Engineer: The target is a histidine kinase from Planctomycetota, possibly a single domain of it.

Target sequence: MSQTDNPVGRILIADDNEQNRELLEAYLSDEPHEILMAADGQETVAVAREKQPDLILLDIMMPKMSGYEVCQKLRADETTAKIPVLMVTALKEMGDIEKAVAAGADDFLTKPVHRLELKTRVRSLLRVRHLSNERDRLLAYLAEVDSSASPK

Starting binder: SSSSFSLLAEQFKKPRLMFKVLKEEVGEERVEEALEAIDQNPELMEKMQKIFESEDLDKIRSVFFQFVKYLIKDPERRKEVFKRAEEVIKSQ

The predicted pose of the binder on its target:
């Protein structure tokens, strides 16, 4: 039995800029998600461990502790290691993607963040987190990421 | 006939080069098995074809990343595959 639809998720938004956090929250307001906030990397790790979100939206450029280091710490702790992480990056060069990959991110978004792109990635990551079969997760993710591009 | 995703990926220069790097890392059989799953889903095949035809490297990288995550669990190996794929594309 496949139960991949979860209309409500607990989402942690980690960004040191309050306006960015509010923008992402507003973009996700069509669904009744529980939104958690963190303003720096240490707070992000602490909230993730305490509140066990279903998904983390993680800005890379935070003071004191980069999003890469945050993701590495989450992966190293078994209580948070499986939480999906969507990194938000300016994507200035290929090294940024390689660092996100090495840190264990599940996907990435490039700035500027667009509402539909964010909603699609968030729904994809929330949906696939319940799938135990990795092949099914790959196929479901690929299908969902491109679902808005070109209806037939 | 030529509708398999493996054949489709070979029609486009950048995807062909990137997936060749992945085949070298994990073995051709494992990559082909993952690609066969797409062959069984015509809507997904059509979506992937559009992405490859677009030549939008950011979209192609995202698709490639999902395959890399599926086939390789070690983060350092994932990083090395991405680095090598970029080098191969750049050495065009």

Analyst: All structures and binding changes here are computed predictions, not measurements.

Engineer: Tell me whether Gln66→Met/Phe67→Thr leaves the binder binding better or worse than the starting design.

Analyst: Far worse, by prediction. In the binder's fifth helix, Gln66 rests against the target's Tyr141 and Leu142, and Phe67 against Leu138 and Leu142. The mutant has no reliable placement. Small, polar threonine may cover those leucines poorly, though either edit could be responsible.

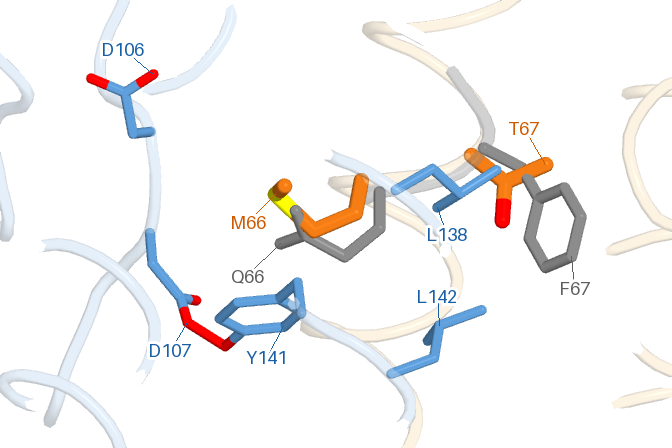
Gln66→Met/Phe67→Thr near the target's Leu138, Tyr141 and Leu142, with old side chains gray, new ones orange and target residues blue. Here and below, any dashes link polar atoms that lie close in one sampled model; only those that persist from model to model count as bonds in the text.

Engineer: Weaker or stronger: the binder with Arg78→Tyr/Glu86→Pro?

Analyst: Weaker, the model predicts, with an uncertain pose. Arg78 only grazes the target's Val101, and Glu86 has no stable partner. Proline could disrupt the sixth helix, where both sit, but its effect isn't isolated.

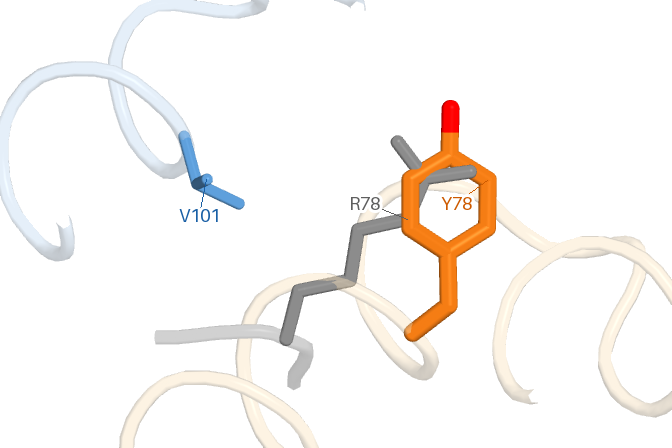
Arg78→Tyr beside the target's Val101.

Engineer: Does binding get worse or better with Met48→Phe/Phe65→Tyr?

Analyst: Most likely neither. Position 48 still touches the target's Leu142. Tyr65 keeps phenylalanine's contacts with the target's Val101 and Ala105 through Phe108, adding a hydrogen bond to Ala105's backbone. Another aromatic ring seems tolerated, but the starting design remains the running best.

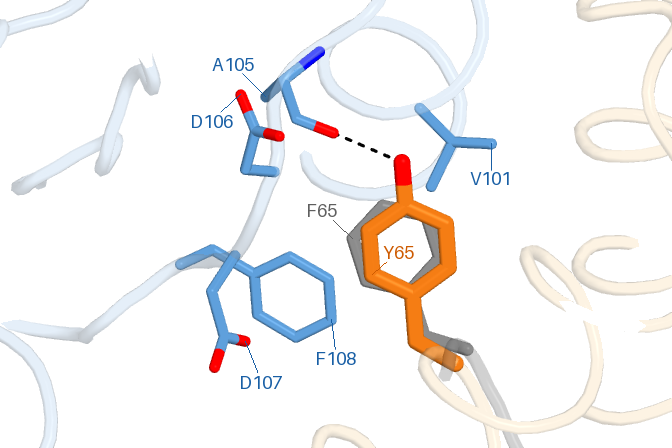
Phe65→Tyr among the target's Val101 and Ala105 through Phe108.

Engineer: Is Glu86→Gln something I'd regret ordering, binding-wise?

Analyst: Probably; predicted binding gets worse, and the pose becomes uncertain. The edit removes a negative charge, but Glu86 has no lasting contact with the target, so contacts don't explain the loss.

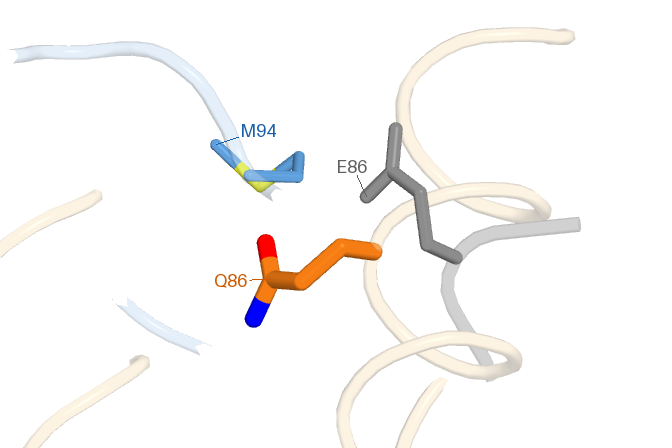
Glu86→Gln near the target's Met94.

Engineer: Indicate whether Arg30→Ala/Lys83→Arg raises, lowers or preserves binding.

Analyst: Raises it, in the prediction, making this the running best. Position 30 stays off the interface, while Arg83 lies against the target's Glu98, as lysine did. Arginine's broad, charged tip may suit that acidic neighbor, but the contacts show no clear cause, and either edit could contribute.

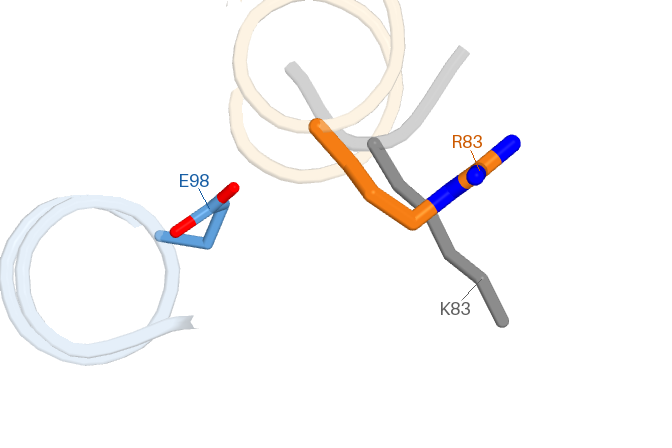
Lys83→Arg beside the target's Glu98.

Engineer: Does Phe67→Leu/Phe82→Ile/Arg83→Asn bind better or worse than the running best?

Analyst: Far worse, the model says, and it can't place the binder with confidence. Phe67 covered the target's Leu138 and Leu142, Phe82 its Ile97, Val101 and Phe108, and Arg83 its Glu98. All three side chains shrink, plausibly loosening both hydrophobic patches at once.

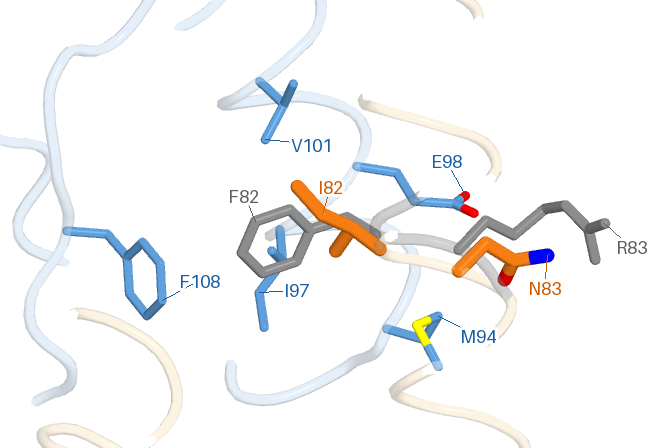
Phe82→Ile/Arg83→Asn near the target's Ile97, Glu98, Val101 and Phe108.

Engineer: Weaker or stronger with Asp58→Glu/Ser62→Glu?

Analyst: Predicted to be much weaker, without a dependable pose. In the fifth helix, Asp58 hydrogen-bonded to the target's Thr110, and Ser62 to its Asp107. Glutamate at 62 would put a negative charge beside that aspartate, so repulsion is a reasonable suspect.

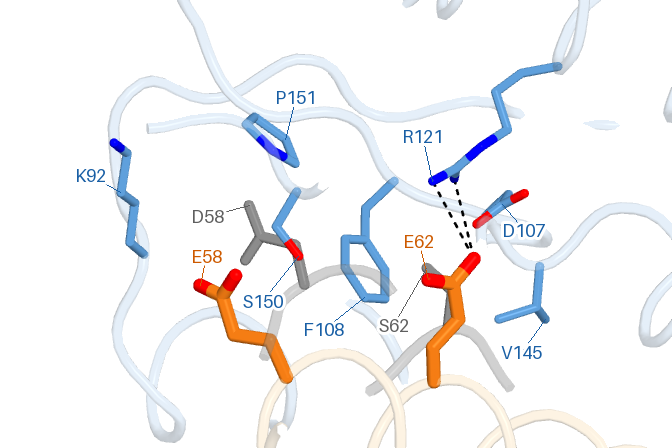
Asp58→Glu/Ser62→Glu near the target's Asp107, Phe108 and Arg121.

Engineer: Does binding get worse or better with Glu36→Lys?

Analyst: Most likely neither. This third-helix position makes no persistent contact with the target before or after, which may be why reversing its charge matters little. The edit isn't kept.

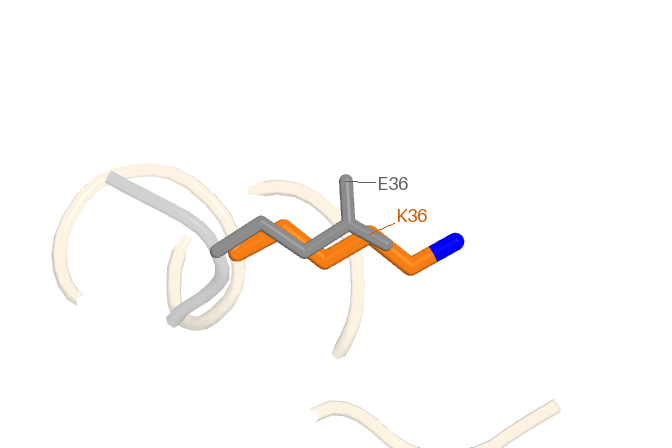
Glu36→Lys, with no target residue close enough to draw.

Engineer: Would I regret ordering Phe65→Leu/Tyr70→Leu/Phe82→Ala?

Analyst: Probably; predicted binding falls sharply. Leu65 retains the target's Val101 but loses Ala105 through Phe108. Leu70 keeps the target's Glu134 but loses Arg135 and Leu138. Ala82 still meets the target's Ile97 and Val101, though not Phe108. Together, the smaller side chains seem unable to cover what the rings did.

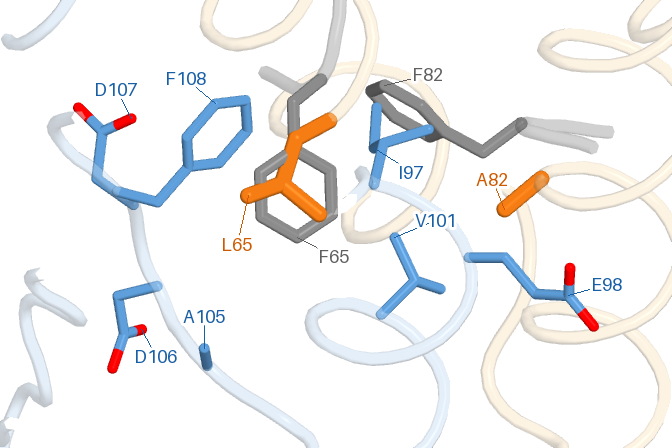
Phe65→Leu/Phe82→Ala near the target's Ile97, Val101 and Phe108.

Engineer: Does Lys59→Ala/Lys79→Glu raise, lower or preserve binding?

Analyst: Lowers it, as modelled. Lys59 formed a salt bridge with the target's Asp146 and hydrogen bonds to the backbone of Asp146 and Ser148; alanine merely brushes Val145. Position 79 still touches the target's Glu98 and Ala102, but now sets acid against acid. Either change could cost attraction.

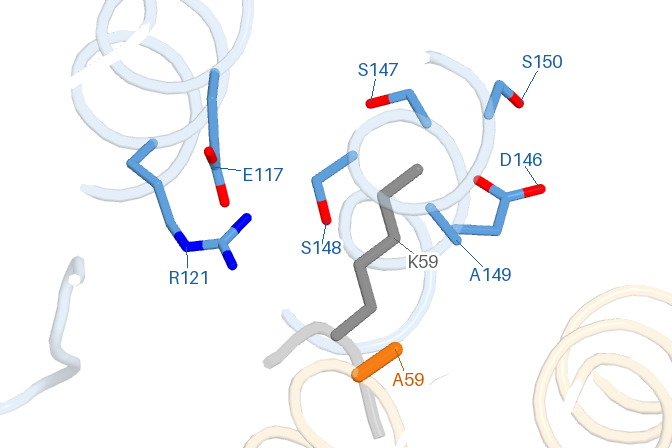
Lys59→Ala near the target's Asp146 and Ser148.

Engineer: Tell me whether Arg61→Pro/Phe67→Tyr/Phe82→Tyr binds better or worse than the running best.

Analyst: Far worse in the prediction, with no trustworthy pose. Arg61 lay against the target's Ile97 and Phe108, and proline may distort the binder's fifth helix there. The tyrosines also bring hydroxyls to greasy patches, around the target's Leu142 for position 67 and Val101 for 82. These effects can't be separated.

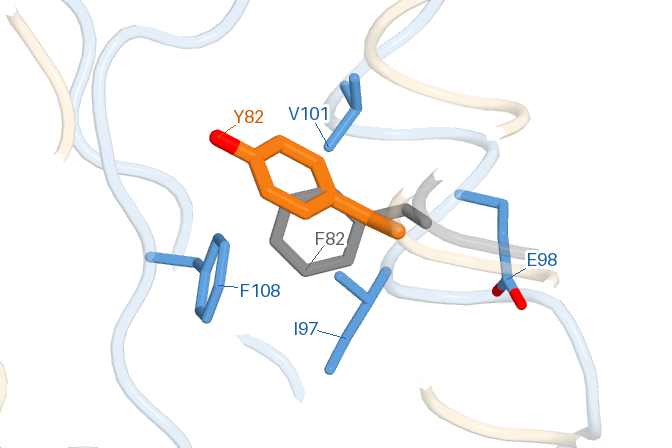
Phe82→Tyr, laid onto the earlier design's pose, near the target's Ile97, Val101 and Phe108.

Engineer: Weaker or stronger with Ser62→Ala?

Analyst: Weaker, by prediction. Removing the hydroxyl removes the hydrogen bond to the target's Asp107, and alanine only skims Asp107, Arg121 and Tyr141. That suggests the aspartate benefits from a polar partner here.

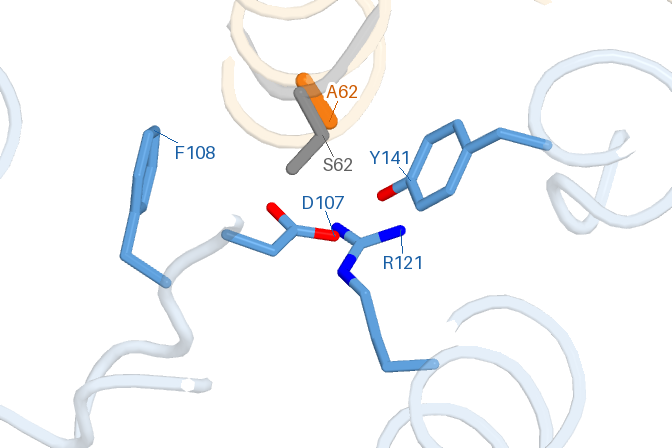
Ser62→Ala near the target's Asp107, Arg121 and Tyr141.

Engineer: Does binding get worse or better with Ser62→Arg?

Analyst: Much better, most likely, and this becomes the running best. Arginine replaces serine's hydrogen bond with a salt bridge to the target's Asp107, and its long chain lies against Phe108, Arg121 and Val145. Charge pairing and extra packing apparently outweigh the nearby positive charge of Arg121. That also fits the losses with alanine and the glutamate mutant.

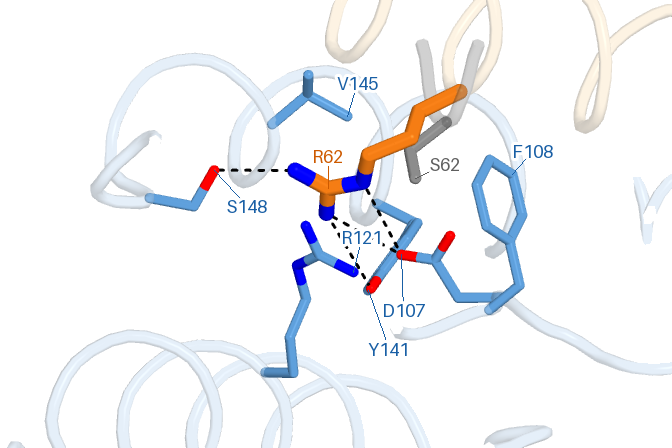
Ser62→Arg among the target's Asp107, Phe108, Arg121 and Val145.

Engineer: Is Arg62→Tyr/Phe65→Ile an order I'd regret?

Analyst: Probably; predicted binding is far worse. Tyr62 gives up the salt bridge to the target's Asp107 and sits instead by Tyr141, Val145, Ser148 and Ala149. Ile65 holds the target's Ile97 and Val101 but loses Ala100 and Ala105 through Phe108. Both edits let go of the same target strand, which may explain the drop.

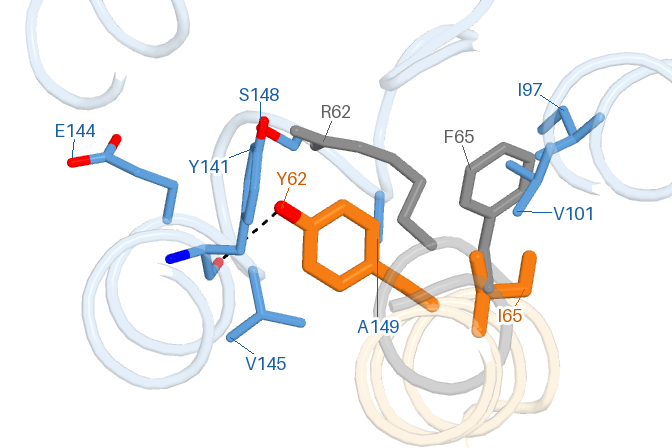
Arg62→Tyr/Phe65→Ile near the target's Ile97, Val101, Tyr141 and Val145.

Engineer: Indicate whether Lys50→Glu/Ile51→Ala/Phe65→Ile raises, lowers or preserves binding.

Analyst: Lowers it greatly, the model predicts. In the fourth helix, Glu50 loses lysine's salt bridge to the target's Asp146, and Ala51 no longer reaches Val145 or Asp146. Ile65 touches only the target's Val101. Blame can't be divided, but every mutant with a non-aromatic residue at 65 has fared badly.

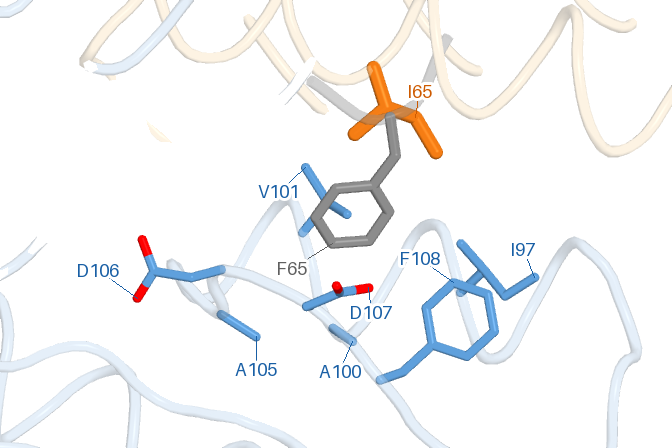
Phe65→Ile near the target's Val101, Ala105 and Phe108.

Engineer: Does Ala34→Leu/Asp58→Glu/Ala85→Gly bind better or worse than the running best?

Analyst: Better, as predicted, so all three edits carry forward. None of these positions had a steady contact in the running best. Now Leu34 lightly touches the target's Leu138 and Leu139, and Glu58 its Phe108, while Gly85 stays clear. The binder's Arg61 also gains contact with Phe108. Longer side chains may fill out the interface's rim, but these light contacts don't establish a cause.

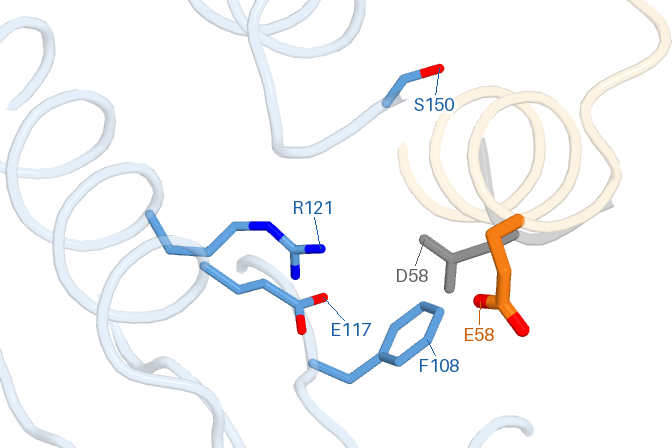
Asp58→Glu near the target's Phe108, Glu117 and Arg121.

Engineer: Weaker or stronger with Leu34→Lys/Tyr70→His?

Analyst: Much weaker, in the prediction. Lys34 rests on the target's Leu138, bringing a charge to a hydrophobic surface. His70 keeps the target's Glu134 and Leu138 and gains Tyr141, but loses Arg135. Both replacements are more polar, which may suit this patch poorly.

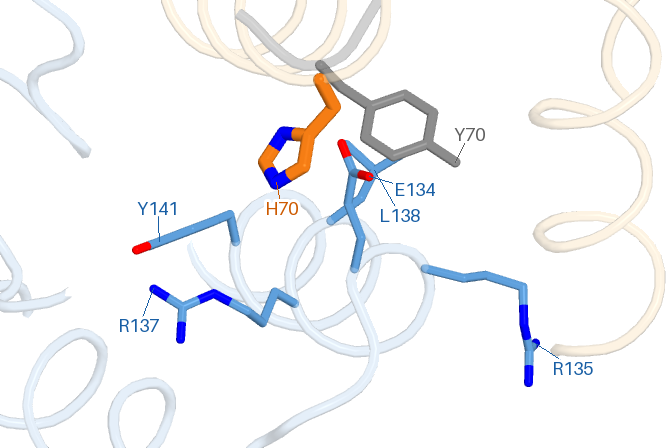
Tyr70→His near the target's Glu134, Arg135, Leu138 and Tyr141.

Engineer: Which design is best overall?

Analyst: The one adding Arg30→Ala/Ala34→Leu/Asp58→Glu/Ser62→Arg/Lys83→Arg/Ala85→Gly to the start. It is predicted to bind far better than the starting design, with a confidently modelled interface.

Final binder: SSSSFSLLAEQFKKPRLMFKVLKEEVGEEAVEELLEAIDQNPELMEKMQKIFESEDLEKIRRVFFQFVKYLIKDPERRKEVFRRGEEVIKSQ

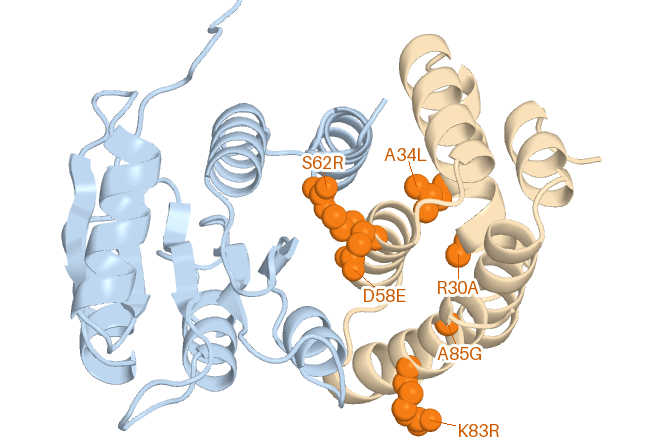
The final complex, with the target pale blue, the binder pale orange and side chains that differ from the start as orange spheres.

Engineer: What does this target want from a binder?

Analyst: The predictions favor large hydrophobic side chains on two patches. The binder's Phe65 and Phe82 cover the region around the target's Ile97 and Val101, with Phe65 reaching Phe108; tyrosine also seems acceptable at 65. The binder's Leu44, Val63, Phe67 and Tyr70 cover the target helix bearing Leu138 and Leu142.

Around those patches, they favor positive charges facing the target's acids. The clearest case is the binder's Arg62 against Asp107, supported by a single-edit mutant. The binder's Lys50 and Lys59 pair with Asp146, Lys69 with Asp106 and Lys73 with Glu134, while Lys79 and Arg83 lie by Glu98.

They disfavor shrinking the aromatic residues, putting prolines in the binding helices, and placing acids at binder positions 50, 62 or 79, though those lessons come from combined edits. They also favor keeping the binder's Glu86, for reasons its contacts don't reveal.